Q: The target is a BAG domain-containing protein from Mucorales, with this sequence: MAATIEVKWGKRRFQVDYEPDMTVKDLKAKCERVTGLHTMKLLAYGAVMKDESQPLSTYGLRPGAKVMLLASHPTAEKKEEGNPVLELVQGATNKLAQQIAPDVDQYEQRVLDAPQDPKARQKLTEYGIYLNEQLMNILFELDGILCGQDEKARHQRKAGVQTAQALLERVDSIKAQLKRM

The starting minibinder is: MSEKEKEKMRAIIRLMAKQFIRLLRKGLLSKTERRNSIAFLRREYIKNGMVDEYYEVIAIVEAI

In silico complex, binder last:
């Protein structure tokens, strides 16, 4: 007997397999694979499931239950009235998520491959400096956006600056690892 | 850290931001010093859960 829960995202619905001891984190991972979303809130019976380490049963979910998925995502199909401030924020955060973050992942892997050739090591050092510059440019871009009382733009800018700062520190850590090798 | 120690740290960060703004208004900071100070304050504000306050500081800085 297949046990599933239904995830509702706007007008879309999809089923996710329910497993004993499945956590909120596990459910989010499955939803990310289906939707391609990087940020989401999952609601059980109208309440946000905040503790990702908890089993779904802690929130009263059982097979056949319904979960609502709420996300702000950059692929919103409907552009209502123009919101130029929000669009500026999303431009910066899209560049961060779609270009820079994958480049940092690739950089980390290249450093973990532990090249010994001096020219290869020098190119990796220079690339780390380049990534640092790209992340600083994102941070300056976000700082220059006047969000005013636009709560949606302010929220997305807040998330963006936190992500960019974490990536900057991650690049610094990778550069330090390269230096020790 | 206790909650009391966390609040003391936040108060110190706010004082550092106030001093930075005072120096900026007096024209006593180079472009490099301004950039470095902003990067430092950003890191401290984020680490201490104060991102909304960071952007209040940035709004003041941009108005100068």
């Amino acid at each position: 007997m297949a046990a599933t829960i239904e995830v509702k995202w706007g007008k879309r619905r999809f089923q996710v397999d329910y497993e004993p001891d499945m956590t909120v984190k596990d459910l989010k991972a499955k939803c990310e694979r289906v939707t391609g979303l990087h940020t989401m809130k999952l609601l059980a019976y109208g309440a946000v499931m905040k503790d990702e380490s908890q089993p779904l049963s802690t929130y009263g979910l059982r097979p056949g239950a319904k979960v609502m998925l709420l996300a702000s995502h950059p692929t919103a199909e409907k552009k209502e009235e123009g919101n130029p401030v929000l669009e500026l924020v999303q431009g910066a955060t899209n560049k961060l998520a779609q270009q820079i973050a994958p480049d940092v992942d690739q950089y980390e892997q290249r450093v973990l491959d532990a090249p010994q050739d001096p020219k290869a090591r020098q190119k990796l050092t220079e690339y780390g400096i380049y990534l640092n510059e790209q992340l600083m440019n994102i941070l300056f871009e976000l700082d220059g956006i006047l969000c005013g009382q636009d709560e949606k733009a302010r929220h997305q800018r807040k998330a963006g600056v936190q992500t960019a700062q974490a990536l900057l520190e991650r690049v610094d850590s990778i550069k330090a690892q390269l230096k020790r090798m | 850290m206790s909650e009391k120690e966390k609040e003391k740290m936040r108060a110190i960060i706010r004082l550092m931001a106030k001093q930075f703004i005072r120096l900026l208004r007096k024209g006593l900071l180079s472009k490099t010093e301004r950039r470095n100070s902003i990067a430092f304050l950003r890191r401290e504000y984020i680490k201490n859960g104060m991102v909304d306050e960071y952007y209040e500081v940035i709004a003041i800085v941009e108005a100068i």

A: Every structure and every effect on binding here is a computational prediction, not a measurement.

Q: The first trial changes binder Arg43 to Asp, in helix 2, where the arginine only grazes target Gln165 and Glu169. Is that bad news for binding?

A: Yes, predicted binding suffers, and the starting design remains the incumbent. The variant has no reliable pose. Repulsion from target Glu169 is possible, but such faint contacts explain little.

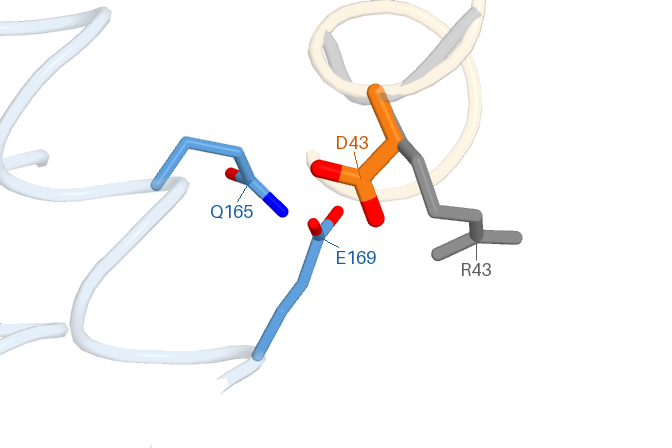
Arg43 to Asp, overlaid on the earlier pose near Gln165 and Glu169, with the old side chain gray, the new one orange and target residues blue. Throughout, dashed lines are the polar contacts of just the one model drawn; the text follows the consensus of the predictions, so the two can differ.

Q: In helix 3, binder Tyr54 rests against target Asp143 and hydrogen-bonds to it. In which direction does Tyr54 to Lys push binding?

A: Downward, in the prediction, with no trustworthy placement. Lysine could in principle pair with aspartate, so opposite charge alone seems a poor replacement for the ring and hydroxyl.

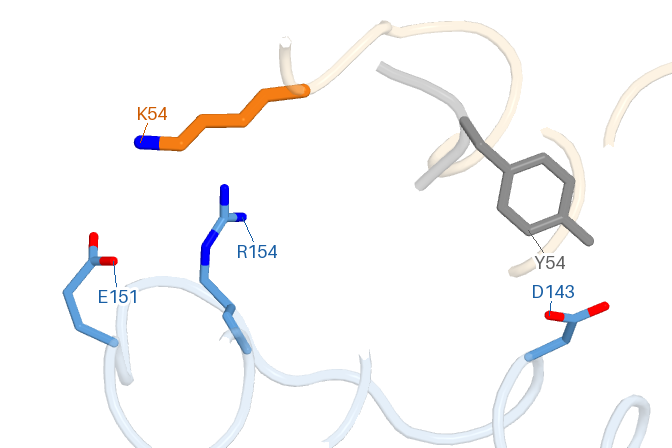
Tyr54 to Lys, overlaid on the earlier pose near target Asp143, Glu151 and Arg154.

Q: Binder Ile58, also in helix 3, lies against target Asp143. Is binding preserved, improved or reduced following Ile58 to His?

A: Predicted binding is greatly improved, and this becomes the incumbent. His58 still touches Asp143, and a polar ring probably suits that carboxylate better than a hydrocarbon does. Elsewhere, binder Ile38 and Ala39 gain contact with target Phe140 and Met136, respectively. Binder Arg42 trades its hydrogen bond to target Gln165 for a salt bridge with Asp143, so the benefit may be spread across the interface.

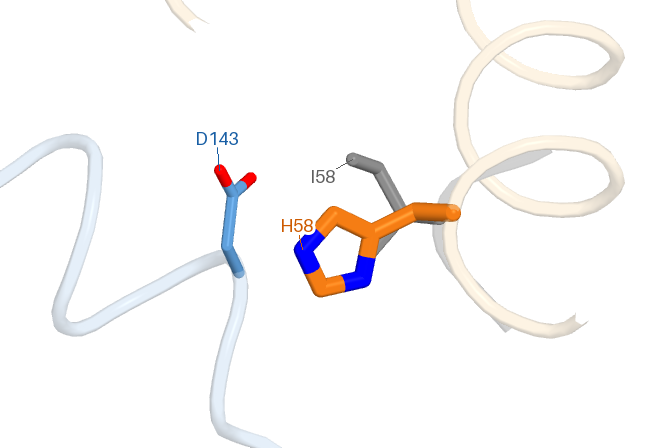
Ile58 to His, beside target Asp143.

Q: Binder Glu62, further along helix 3, has no steady contact with the target. Might the Glu62 to Lys variant be expected to bind more poorly?

A: No, it is expected to bind better, and the incumbent now carries both His58 and Lys62. The lysine hydrogen-bonds to the backbone of target Gly144 and leans on Leu146 in a target loop. Its long chain and terminal amine likely extend the interface, and removing a negative charge near target Asp143 may also help.

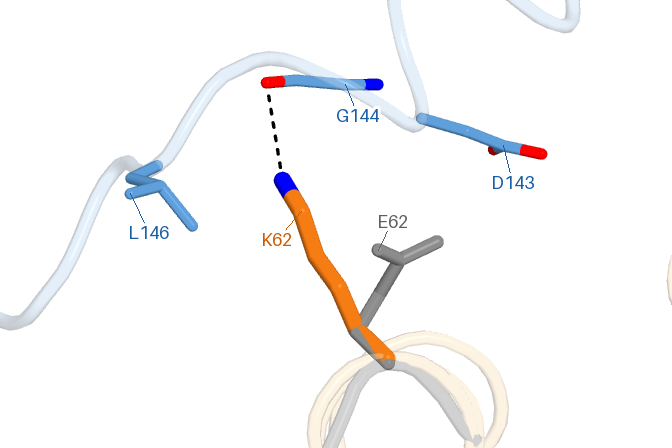
Glu62 to Lys, with target Asp143, Gly144 and Leu146.

Q: Binder Tyr54 to Phe removes the hydroxyl from a residue that hydrogen-bonds to target Asp143. True or false: the variant no longer binds as well as the incumbent.

A: True, it is predicted to bind less well. The binder sits differently, and Phe54 makes no lasting target contact. The hydroxyl appears to help hold the ring in place.

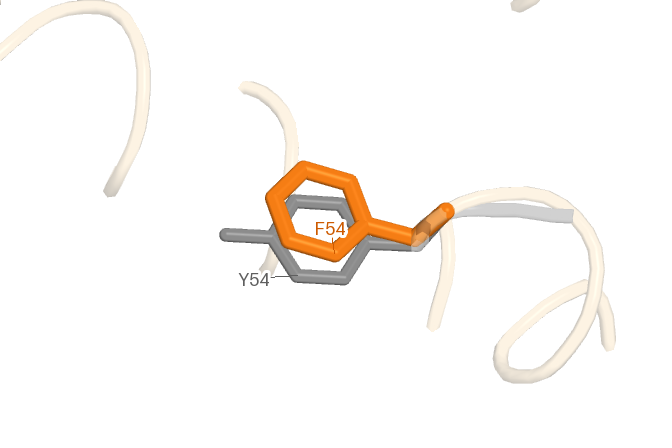
Tyr54 to Phe, with the old binder overlaid on the new pose.

Q: Its helix 3 neighbor, Tyr55, hydrogen-bonds to target Asp143 and touches both that residue and Arg157. Is Tyr55 to Phe bad news?

A: Yes, modelled binding suffers. The ring lies against target Arg157, Lys158 and Val161 but no longer engages Asp143. That packing apparently cannot make up for the missing hydrogen bond.

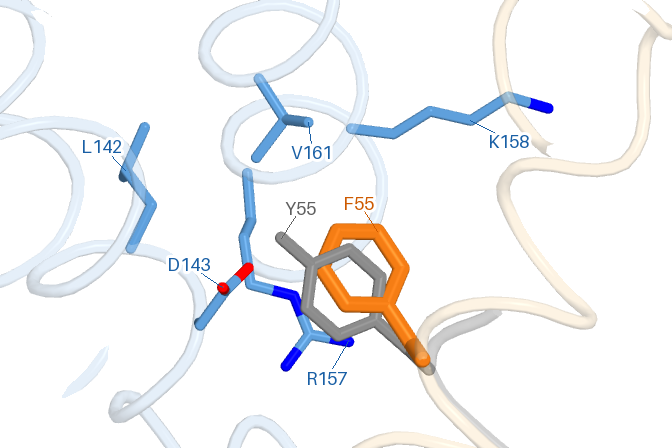
Tyr55 to Phe, with target Asp143, Arg157, Lys158 and Val161.

Q: Binder Tyr54 to Lys returns, now alongside His58 and Lys62, again replacing a hydrogen-bond partner of target Asp143. Which way does binding move?

A: Sharply downward, by prediction, and no dependable pose emerges. The contacts gained elsewhere do not seem to make this tyrosine dispensable.

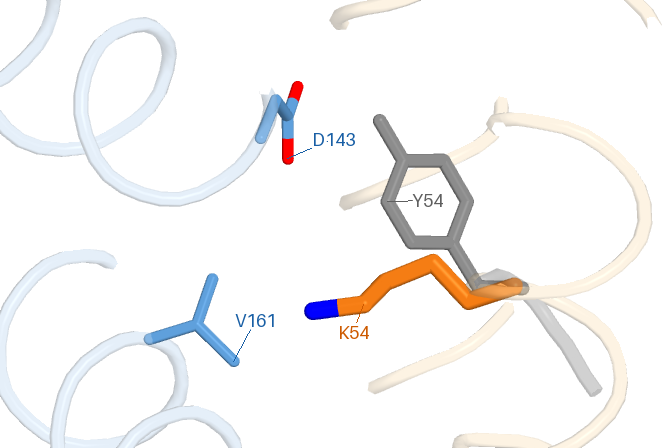
Tyr54 to Lys, overlaid on the earlier pose near target Asp143 and Val161.

Q: In helix 2, binder Arg42 touches target Leu139 and Val161 while forming its salt bridge with Asp143. Does Arg42 to Lys preserve, improve or reduce binding?

A: It greatly reduces computed binding and leaves the placement uncertain. The charge is unchanged, so arginine's longer reach and its flat guanidinium group, with several hydrogen-bond donors, probably matter.

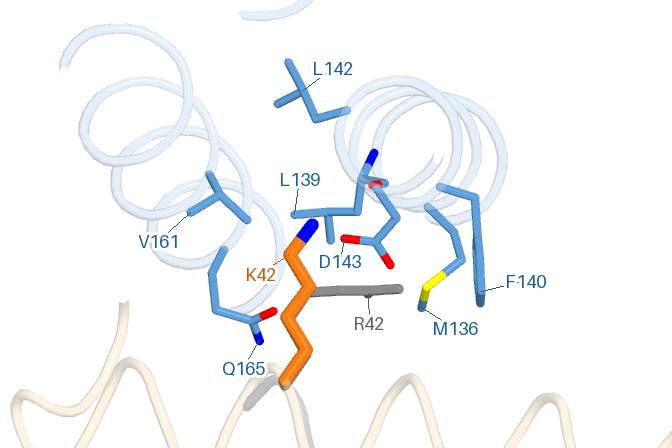
Arg42 to Lys, overlaid on the earlier pose near target Leu139, Asp143 and Val161.

Q: Should poorer binding be expected from binder Tyr54 to Glu, which puts an acid where tyrosine bonds to target Asp143?

A: Yes, much poorer binding is expected, with no convincing pose. The two carboxylates may repel, although the Phe and Lys results suggest that losing tyrosine is costly in itself.

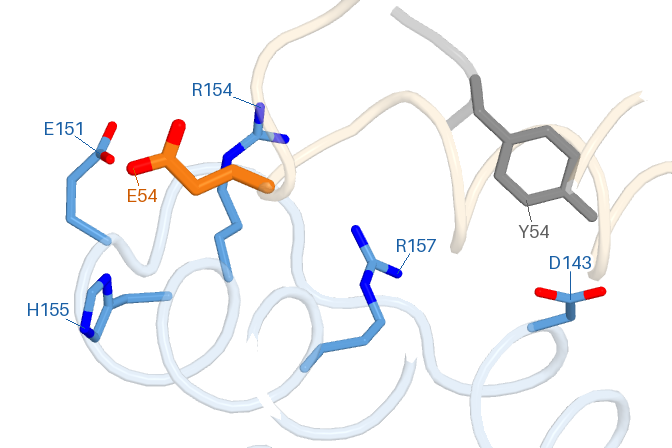
Tyr54 to Glu, overlaid on the earlier pose near target Asp143, Glu151 and Arg154.

Q: Binder Ile46, in helix 2, nestles against target Val161, Gln162 and Gln165. True or false: with Ile46 to Arg, binding falls short of the incumbent's.

A: True, and by a wide predicted margin. The variant cannot be placed with confidence. A long, charged side chain is probably ill suited to the nonpolar surface of Val161.

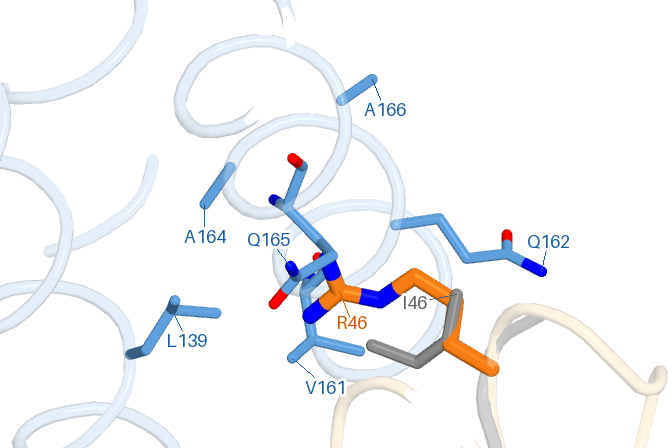
Ile46 to Arg, overlaid on the earlier pose near target Val161, Gln162 and Gln165.

Q: In the incumbent, binder Arg43 rests on target Gln165. Does Arg43 to Lys spell trouble?

A: Yes, predicted binding suffers badly, and the pose is unresolved. With both Asp and Lys disfavored, something specific to arginine seems to count, but this modest contact does not explain so large a loss.

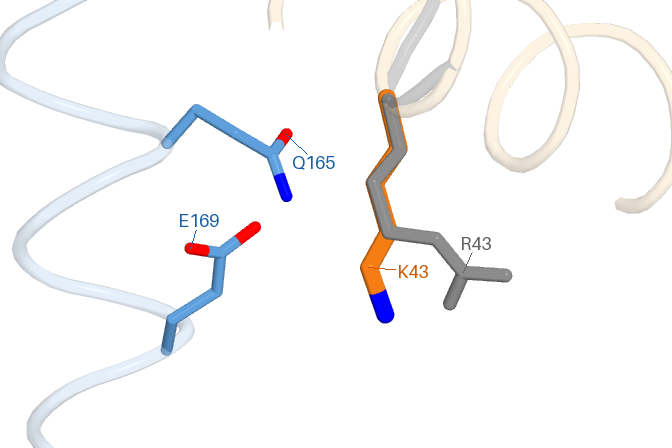
Arg43 to Lys, overlaid on the earlier pose near target Gln165 and Glu169.

Q: Binder Ile46 to Met offers a different nonpolar side chain to target Val161, Gln162 and Gln165. Where does that substitution push binding?

A: Far downward in the prediction. Met46 keeps Val161 and Gln165 but loses Gln162. Binder Arg43 loses target Gln165, and binder Val51 loses target Gln162. Binder Asp52 switches its salt bridge from target Lys158 to Arg154, while binder Arg35 gains one with target Glu133. Isoleucine's compact, branched shape may seat the helices in a way the new salt bridges cannot replace.

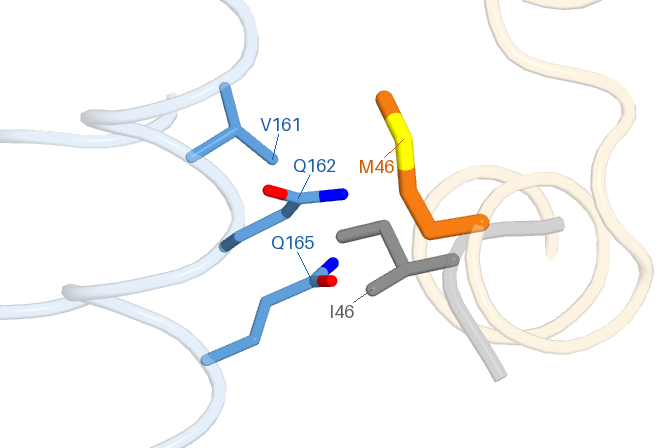
Ile46 to Met, with target Val161, Gln162 and Gln165.

Q: Binder Arg35, in helix 2, lies against target Phe140. Is binding preserved, improved or reduced after Arg35 to Gln?

A: Heavily reduced, as modelled. The binder adopts another pose, in which Gln35 has no consistent target partner. The shorter, neutral side chain may forfeit a favorable contact between a cation and an aromatic ring.

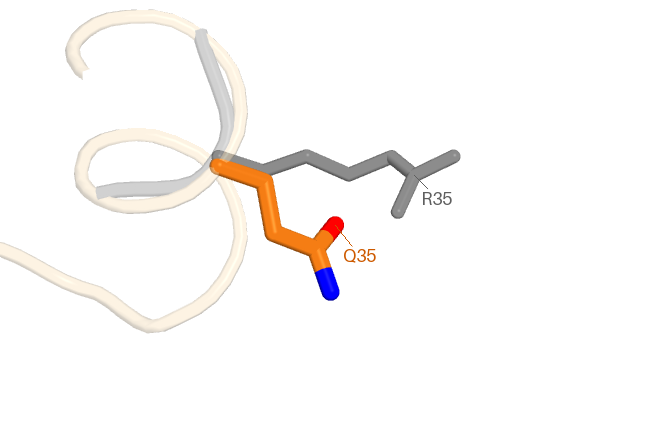
Arg35 to Gln, with the old binder overlaid on the new pose.

Q: Binder Tyr55 to His changes the ring that meets target Asp143 and Arg157. Might this variant bind more poorly?

A: Yes, far poorer binding is expected, and no pose is well supported. Histidine can donate a hydrogen bond, but it is probably too short to stand in for tyrosine here.

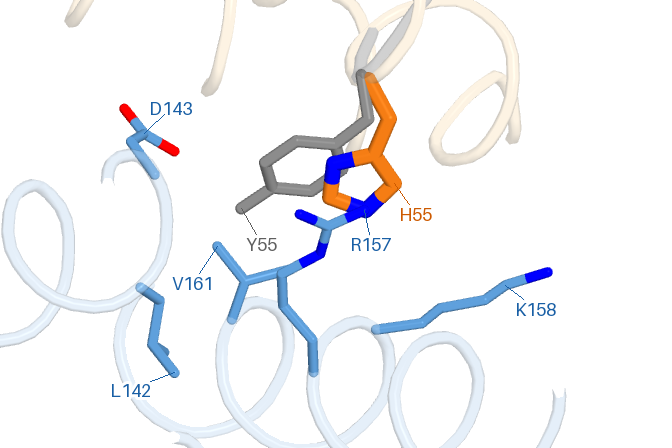
Tyr55 to His, overlaid on the earlier pose near target Asp143 and Arg157.

Q: Binder Arg35 to Lys keeps a positive charge at the position touching target Phe140. True or false: it binds less well than the incumbent.

A: True, predicted binding is much weaker, with the placement in doubt. Taken with the glutamine result, this suggests that Phe140 favors arginine's broad, flat end group over charge alone.

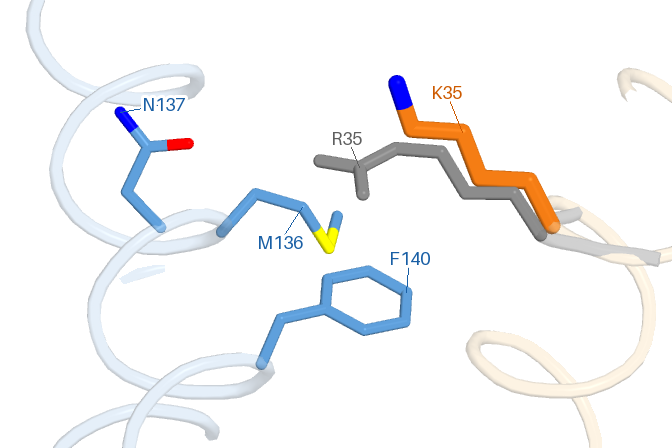
Arg35 to Lys, overlaid on the earlier pose near target Met136, Asn137 and Phe140.

Q: Binder Val51, in helix 3, touches target Lys158 and Gln162. Is Val51 to Phe bad news for binding?

A: Yes, computed binding drops steeply. Phe51 keeps both contacts and adds target Val161, but binder Arg42 and Ile46 both lose touch with that valine. The bulky ring seems to crowd them out.

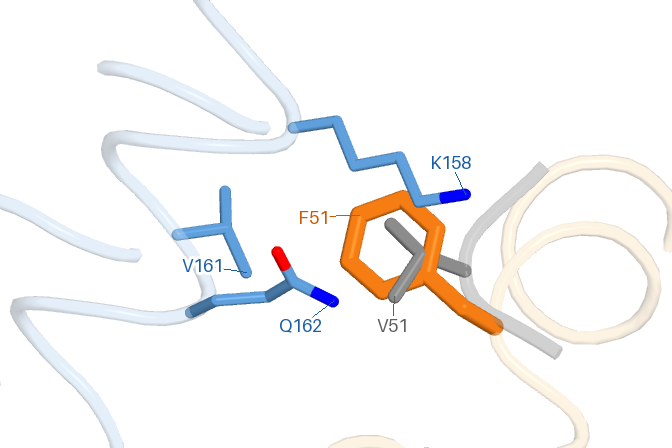
Val51 to Phe, with target Lys158, Val161 and Gln162.

Q: Binder Tyr55 to Gly removes the side chain that engages target Asp143 and Arg157. In which direction does binding go?

A: A long way down, by prediction, without a credible pose. Glycine offers neither ring nor hydroxyl, and its flexibility may also loosen helix 3.

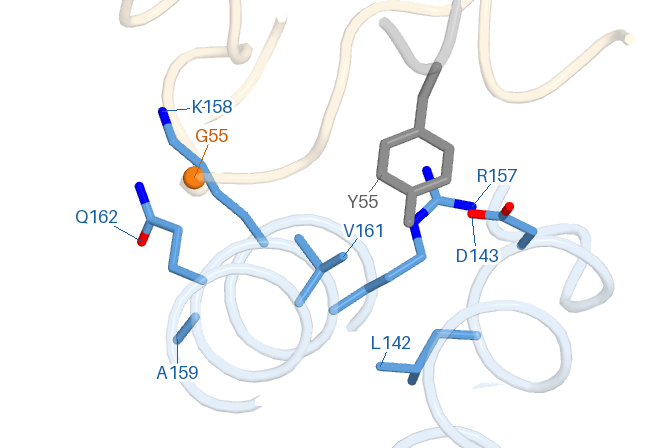
Tyr55 to Gly, overlaid on the earlier pose near target Asp143, Arg157 and Val161.

Q: Binder Arg42 to His alters the residue spanning target Leu139, Val161 and Asp143. Is binding preserved, improved or reduced?

A: Predicted binding is severely reduced. The pose changes, and His42 finds no stable target contact. Like lysine, histidine probably lacks the reach and geometry to serve all three partners, and it is also mostly uncharged.

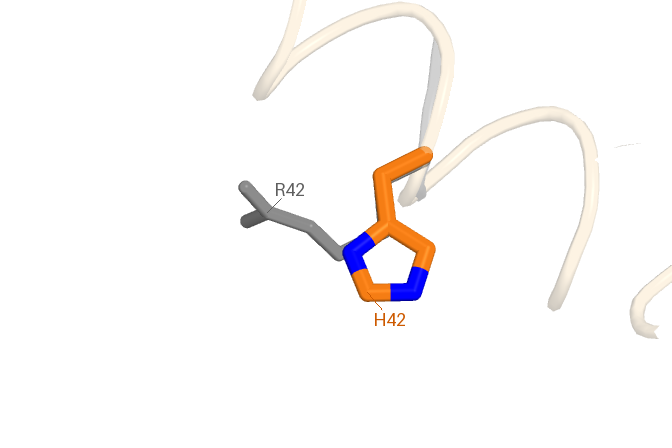
Arg42 to His, with the old binder overlaid on the new pose.

Q: Which design comes out best overall?

A: The one carrying Ile58 to His and Glu62 to Lys. It is predicted to bind far better than the start, with a confidently modelled interface. Its sequence is: MSEKEKEKMRAIIRLMAKQFIRLLRKGLLSKTERRNSIAFLRREYIKNGMVDEYYEVHAIVKAI

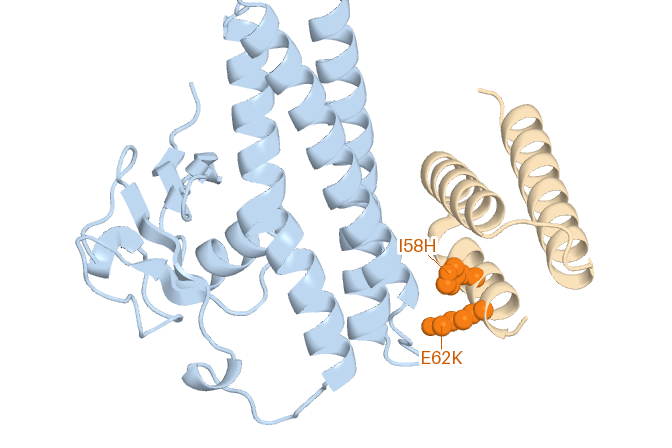
The final complex, with the target pale blue, the binder pale orange, and binder His58 and Lys62 as orange spheres.

Q: What does this target want from a binder?

A: The predictions favor surrounding target Asp143 with polar partners of the right shape: on the binder, Arg42 for a salt bridge, Tyr54 and Tyr55 for hydrogen bonds, and His58 alongside. Binder Lys62 extends that patch to target Gly144 and Leu146.

Around this center, they favor compact, branched side chains at binder Ile46 and Val51, facing the target helix that bears Val161 and Gln162. They also favor binder Arg35 against target Phe140 and, for less clear reasons, binder Arg43 by target Gln165. The salt bridge from binder Asp52 to target Lys158 is present but never tested alone.

They argue against removing either tyrosine's hydroxyl, placing acids at binder positions 43 or 54, and putting longer or bulkier side chains at 46 or 51. Even lysine is disfavored in place of those three arginines, which suggests that shape matters here as well as charge.